Q: Which surface of the target, arsenate reductase, does this nanobody cover? These are the starting sequences.

Target: MALTFYWYPKCGTCRKAKKWLDEHGIAYEAVHIVENPPSKALLKDFYEKSGLPIKRLFNTSGQKYRELGLKDKIPEMSDEEALELLASDGMLIKRPVLAGDAFAMFGFKEDAYEKLLKK

Nanobody: QVQLQESGGGLVQTGGSLRLSCKASGRTDAIMLTAWSRQAPGKQREFVASIHLILDEIYYSGSVKGRFTVSRDNAKETVYLQMNDLKPEDSAVYYCAAKVVYYEGGRWIRLKYWGRGTQVTVSS

Here is the predicted structure of the unmutated complex.
């Protein structure tokens, strides 16, 4: 079963998620989200599988999010515009991303990982 | 393997309230998300509200935020949509849907199930 884990190694939340996956024996391929960001097409697939509103795909605590004023701009964007923006800079993407054939998870919540992966 | 049944629709006057129910049966433990959508005659189906059962988060469309509330009763396998301050524009067939995700037979399965819908009519 192929899972892909997009992460930024200097991010504490990403390290916590990776540790959880490793401790629970979950197989995955790790990808550096800034060096090898997912394409727009792949982000669209993740968005559709996540069940999240488009805003939740953004790293809202990030400096670039704030510098671009995205809190006020995202409500005026189409989904296609937002996905294009996310694809343009991996630092804008909420991390980590855990993606499989059937789901995509943005961010890390231990109980969410448990509900999805330990069944 | 999931069946959804909406109920609670009907005719109500402007300013009134209704509570819709979406009862799930079958493999309900695999439901990742339950969503309400609606479709008026001649219009495209539109998102109303959802509850993400893995993240325990609730989302609303802008048109219903502040007037509609989603809740759930896990013991009854039911998600509710409380609709207050109803307007004629809220008249539609309301559908619940479930996105189901599980691992079986060496692969992940993703499926979407729809209920048959329940009519809400708001008169002036």
């Amino acid at each position: 079963m192929a899972l892909t884990f997009y992460w930024y190694p200097k991010c504490g939340t990403c390290r916590k998620a990776k540790k959880w996956l490793d401790e629970h024996g979950i197989a995955y391929e790790a990808v550096h989200i800034v060096e090898n960001p997912p394409s727009k097409a792949l982000l669209k697939d993740f968005y559709e599988k996540s069940g999240l509103p488009i805003k939740r795909l953004f790293n809202t605590s990030g400096q670039k999010y704030r510098e671009l004023g995205l809190k006020d701009k995202i409500p005026e964007m189409s989904d296609e515009e937002a996905l294009e923006l996310l694809a343009s800079d991996g630092m804008l993407i909420k991390r980590p991303v855990l993606a499989g054939d059937a789901f995509a998870m943005f961010g890390f919540k231990e109980d969410a990982y448990e509900k999805l992966l330990k069944k | 393997q999931v069946q959804l049944q909406e109920s609670g629709g009907g005719l109500v006057q402007t300013g009134g309230s209704l509570r819709l129910s979406c009862k799930a049966s079958g493999r309900t433990d695999a439901i990742m998300l339950t969503a309400w959508s609606r479709q008026a005659p001649g219009k495209q189906r539109e998102f109303v509200a959802s509850i993400h059962l893995i993240l325990d988060e609730i989302y609303y469309s802008g048109s219903v935020k502040g007037r509609f509330t989603v809740s759930r009763d896990n013991a009854k396998e039911t998600v509710y949509l409380q609709m207050n301050d109803l307007k004629p524009e809220d008249s539609a067939v309301y559908y619940c849907a479930a996105k189901v995700v599980y691992y079986e037979g060496g692969r992940w399965i993703r499926l979407k199930y729809w209920g048959r819908g329940t009519q809400v009519t708001v008169s002036s």

A: It covers the target's helix end and loop from Glu48 to Pro53, the strand bearing Phe103 and Met105, the helix around Lys115, and the N-terminus. Numbering is sequential along each chain, not an antibody scheme. The structures, and every verdict on whether binding rises, falls or holds, are computed rather than measured.

Q: What does Tyr59Asp/Trp108Val do to the binder in round one?

A: It is predicted to be very harmful, so the starting design remains the running best. Binder Tyr59 in CDR2 rests on target Pro53, and Trp108 in CDR3 lies against target Met1, Ala102, Phe103 and Leu116. The variant cannot be placed reliably. Losing two aromatic rings probably removes much nonpolar contact, though neither swap can be blamed alone.

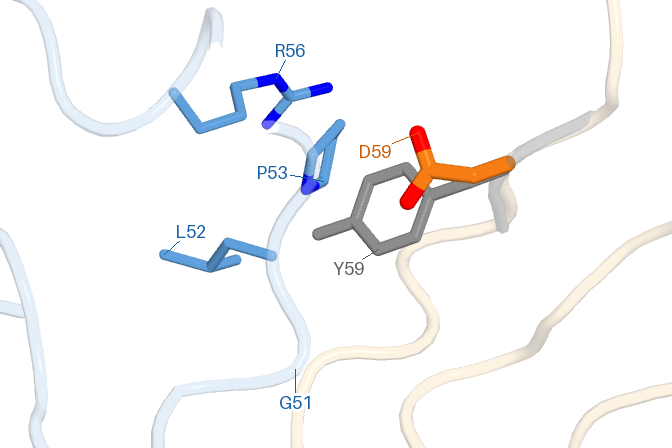
Tyr59Asp laid onto the earlier pose, with the old side chain gray, the new one orange, and target Gly51, Leu52, Pro53 and Arg56 blue. In every panel, a dashed line is a polar contact in that particular model; the text goes by what most predictions agree on, which may be fewer bonds.

Q: And Tyr59Trp alone?

A: Predicted binding is about the same, and the swap is not kept. The larger ring still meets target Pro53 and also reaches Leu52, suggesting that either aromatic suits this loop.

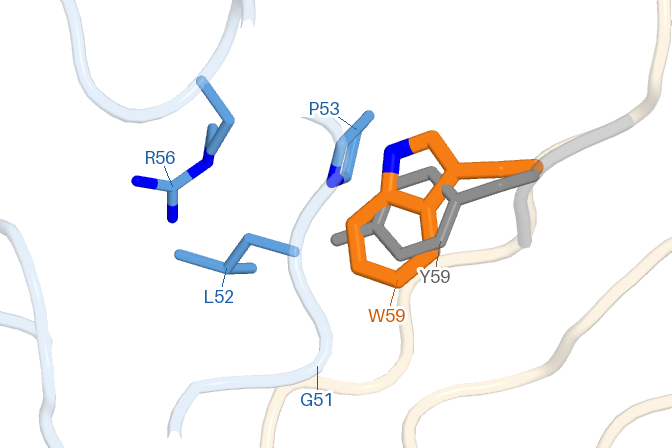
Tyr59Trp beside target Leu52, Pro53 and Arg56.

Q: How does Leu55Lys/Lys99Ser fare?

A: It is expected to reduce affinity sharply and is dropped. Binder Leu55 sits against target Met105, its backbone hydrogen-bonding to Lys109, while binder Lys99 bonds to the backbone of target Glu48. No dependable pose emerges for the variant. A charge beside nonpolar Met105 could be costly, as could a serine too short to reach Glu48.

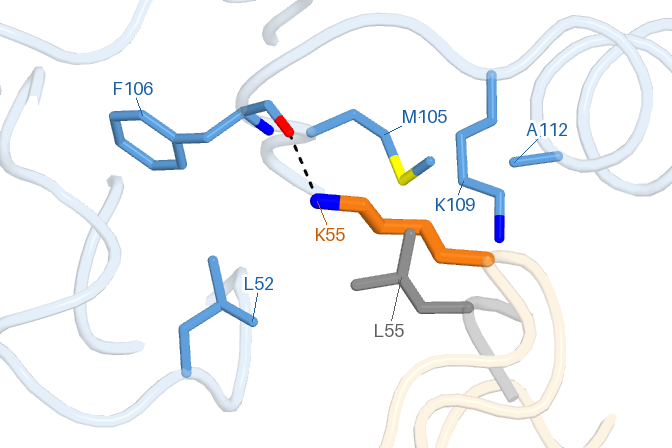
Leu55Lys near target Met105, Phe106 and Lys109.

Q: What about Ile58Thr/Lys99Arg?

A: The pair is predicted to be harmless but no help, so it is not retained. Binder Arg99 keeps the bond to target Glu48, and position 58 has no steady contact either way. Binder Trp108 gains target Leu117, while binder Asp56 loses its salt bridge to target Lys115.

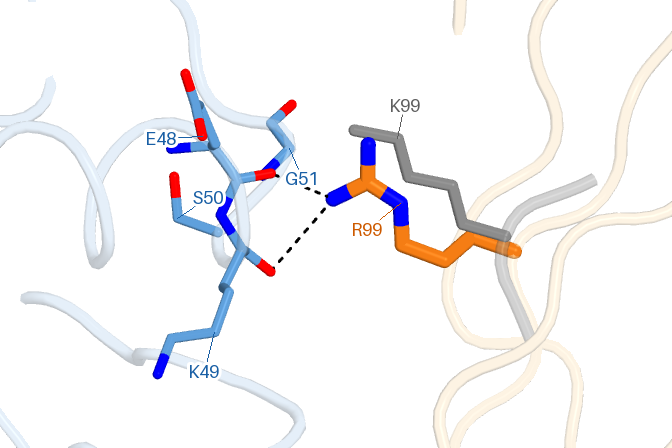
Lys99Arg beside target Glu48, Lys49, Ser50 and Gly51.

Q: What happens with Lys99Arg/Leu111Asp?

A: Predicted binding is stronger, making this the running best. Binder Arg99 again bonds to the target's Glu48 backbone and Trp108 again gains target Leu117, but now the salt bridge survives. Binder position 111 has no steady contact before or after, so the contacts do not show what aspartate contributes.

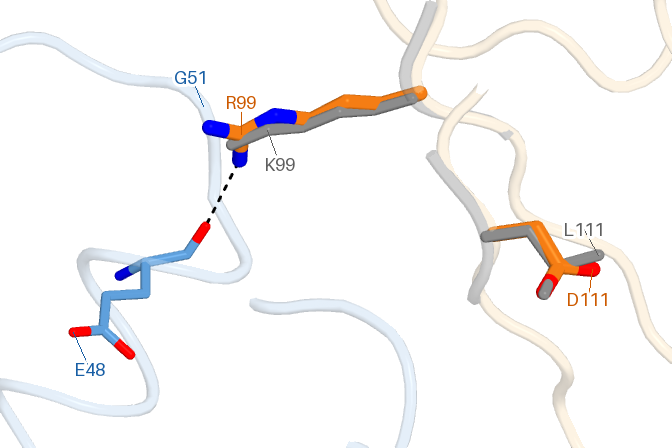
Lys99Arg/Leu111Asp with target Glu48 and Gly51.

Q: On that design, what does Met32Gly/Ile109Met do?

A: A large loss of affinity is expected, and the pair is discarded. Binder Met32 in CDR1 only grazes target Lys49 and Ser50, and binder Ile109 brushes target Ala102. Such light contacts hardly explain the result, and the variant has no trustworthy pose. Glycine may loosen CDR1, but its effect is not isolated.

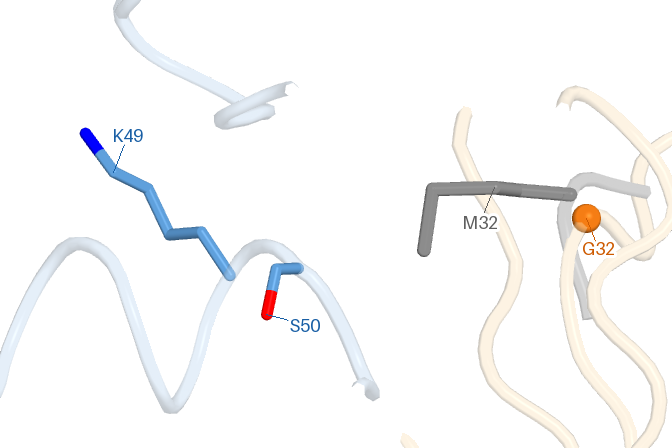
Met32Gly near target Lys49 and Ser50.

Q: And Tyr103Leu, in the binder's CDR3?

A: That swap is predicted to be helpful and is carried forward. The tyrosine leans on target Met1, whereas leucine has no lasting target contact. The contacts leave the gain unexplained, though touching a chain end, which is often mobile, may be worth little.

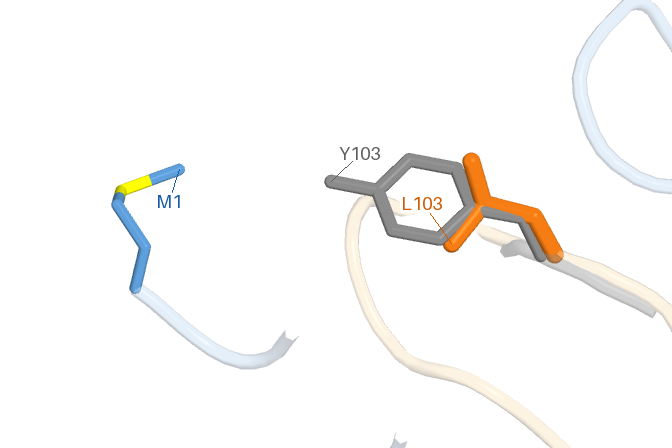
Tyr103Leu near target Met1.

Q: What comes of Met32Phe/Lys112Asp?

A: It is expected to enhance affinity greatly and becomes the running best. Where methionine skimmed target Lys49 and Ser50, binder Phe32 settles against target Phe103, Met105 and Leu116. Binder position 112 has no steady contact either way. Covering that hydrophobic patch is a plausible cause, although the swaps come together.

Neighbours adjust too. Binder His52 takes over from Leu33 against target Gly51, binder Ile54 gains target Leu116, and binder Tyr59 hydrogen-bonds to target Arg56. Binder Leu55 loses its bond to target Lys109, and binder Trp108 leaves target Ala102.

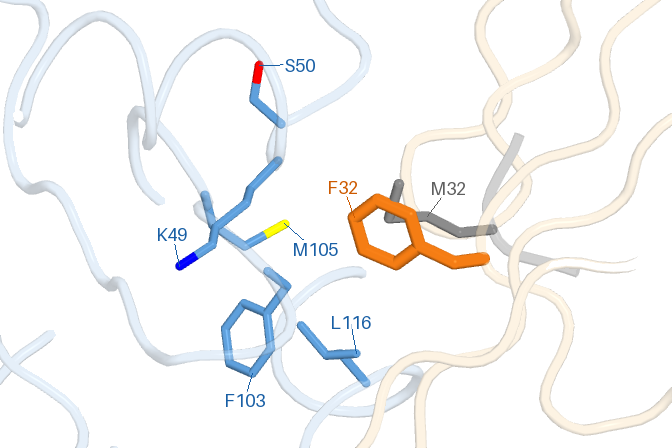
Met32Phe with target Lys49, Ser50, Phe103, Met105 and Leu116.

Q: How does Leu55Ile compare with that design?

A: Predicted binding is essentially unchanged, so leucine stays. Both isomers only lightly touch target Leu52, Met105, Lys109 and Ala112, with isoleucine also grazing Arg56. Branching probably matters little in so loose a fit.

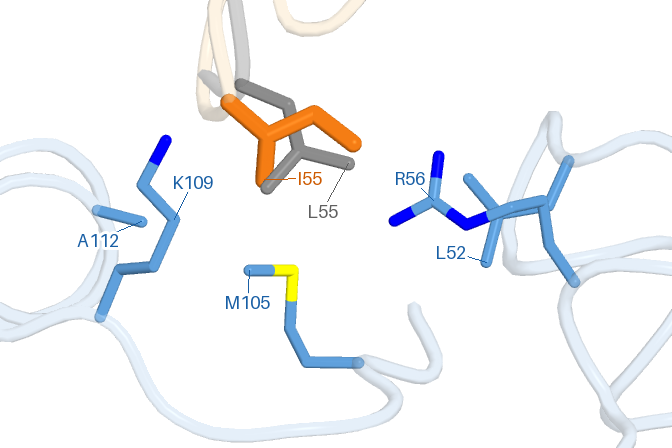
Leu55Ile among target Leu52, Arg56, Met105, Lys109 and Ala112.

Q: What about Ile54Leu/Tyr59Lys?

A: This round is predicted to be harmful, and neither swap is kept. Binder Leu54 holds target Ala112, Lys115 and Leu116 but loses Met105. Binder Lys59 stays on target Pro53, trading Leu52 and the Arg56 bond for packing and a hydrogen bond with target Tyr47.

Despite some new contacts nearby, binder Phe32 comes off target Phe103 and Met105, and binder His52 loses its bond to the target's Ser50 backbone. Either swap may be disturbing the fit over the hydrophobic patch.

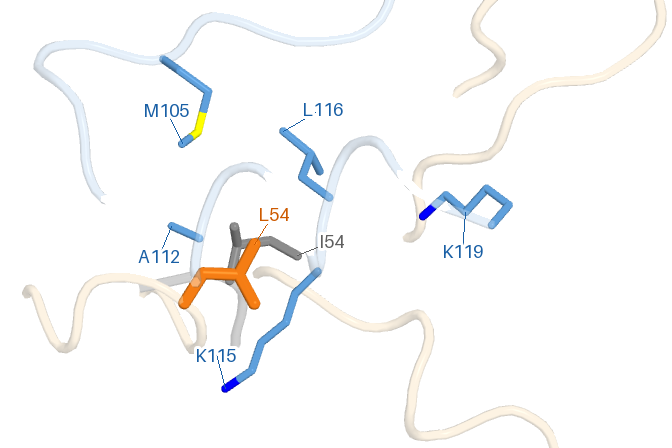
Ile54Leu beside target Met105, Ala112, Lys115 and Leu116.

Q: And Leu55Tyr/Asp56Asn?

A: No real change in affinity is expected, and the running best stands. Binder Tyr55 presses against target Leu52, Met105 and Ala112 and bonds to the Phe106 backbone. However, neutral Asn56 gives up the salt bridge to target Lys115, binder Phe32 and Ile54 lose target Met105, and binder Tyr59 loses its bond to target Arg56. Gains and losses may cancel.

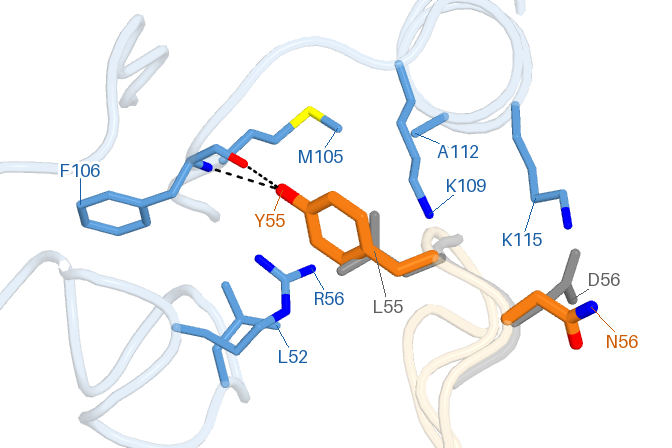
Leu55Tyr/Asp56Asn with target Leu52, Met105, Phe106 and Lys115.

Q: What does Ala30Ser/Gly106Glu do?

A: The pair is predicted to be neutral and is left behind. Binder position 30 just brushes target Lys119 either way. Binder Glu106 turns a faint contact with target Met1 into a hydrogen bond between backbones, which apparently adds little.

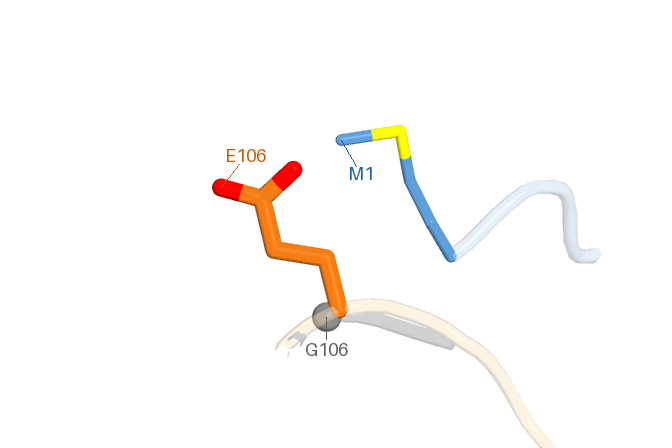
Gly106Glu beside target Met1.

Q: How does Arg110Trp turn out?

A: Predicted binding is far weaker, so arginine stays. Both side chains lie against target Ala102, but binder Arg99 loses a bond to the target's Lys49 backbone and binder Val101 loses target Phe103, even as binder Leu55 regains its bond to target Lys109. The bulky ring may displace CDR3, and arginine's charge may also suit the nearby target Asp101.

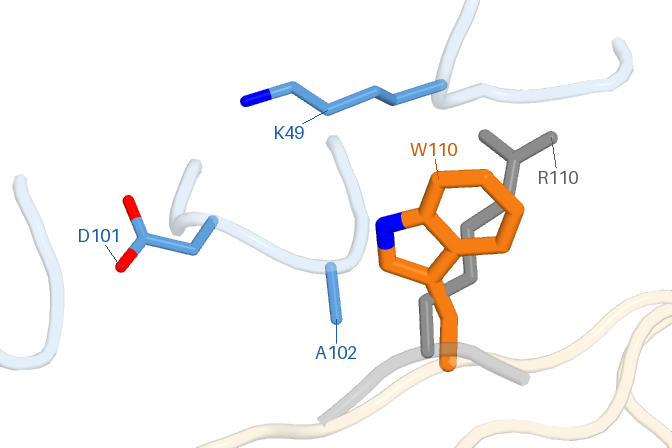
Arg110Trp near target Lys49, Asp101 and Ala102.

Q: What about Phe32Tyr?

A: It is expected to reduce affinity and is not adopted. The ring still covers target Phe103, Met105 and Leu116 and adds a hydrogen bond to the Ala104 backbone. Binder Leu55 also recovers its bond to target Lys109, but binder His52 and Ile54 lose target Gly51 and Leu116, respectively. Burying a hydroxyl may cost more than the new bonds repay.

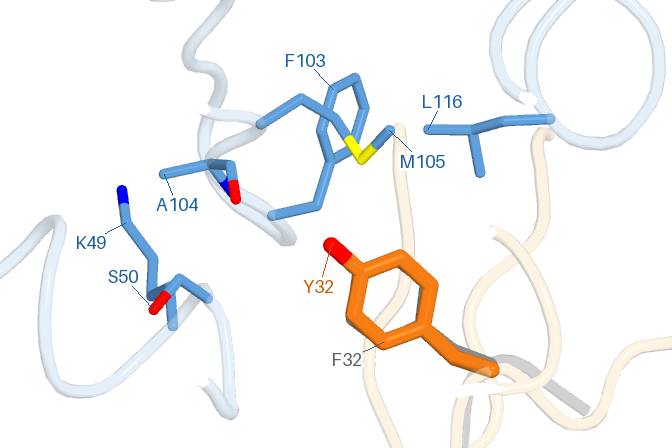
Phe32Tyr with target Phe103, Ala104, Met105 and Leu116.

Q: And Asp56Ser/Gly106Ser?

A: These swaps are predicted to be harmless, without displacing the running best. Binder Ser56 replaces the salt bridge to target Lys115 with a hydrogen bond, and binder Ser106 bonds backbone to backbone with target Met1. A charge at binder position 56 seems dispensable here.

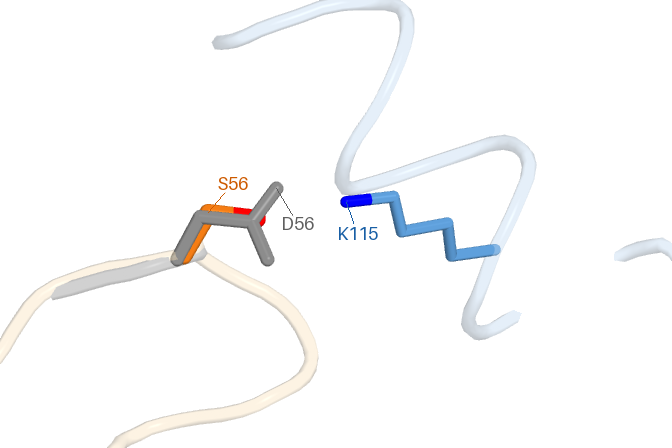
Asp56Ser beside target Lys115.

Q: Which design is best overall?

A: The one from round eight, carrying Met32Phe/Lys99Arg/Tyr103Leu/Leu111Asp/Lys112Asp. Its predicted binding is far stronger than the starting design's, and its interface is modelled with confidence.

Its sequence: QVQLQESGGGLVQTGGSLRLSCKASGRTDAIFLTAWSRQAPGKQREFVASIHLILDEIYYSGSVKGRFTVSRDNAKETVYLQMNDLKPEDSAVYYCAARVVYLEGGRWIRDDYWGRGTQVTVSS

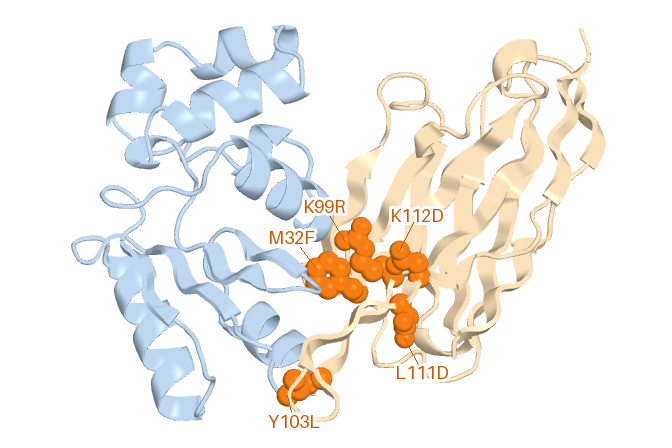
The final complex, with the target pale blue, the binder pale orange, and side chains that differ from the start as orange spheres.

Q: What does this target want from a binder?

A: The predictions favor hydrophobic cover over target Phe103, Met105 and Leu116, shared among binder Phe32, Ile54, Val101 and Trp108. They also favor an aromatic at binder position 59 against target Pro53, and arginine over tryptophan at binder position 110. Around this core, binder His52 and Arg99 hydrogen-bond to the target backbone from Glu48 to Ser50, and binder Asp56 and Glu57 pair with target Lys115 and Arg56, respectively.

Binder positions 30, 56 and 106 tolerate the polar swaps tried, and 55 accepts isoleucine or, alongside Asn56, tyrosine. The clearest things to avoid in the binder are tyrosine at 32 and tryptophan at 110. Paired swaps also caution, less certainly, against glycine at 32, charge at 55 or 59, and small residues at 99 or 108. Overall, the predictions favor preserving the hydrophobic fit over adding hydrogen bonds that disturb it.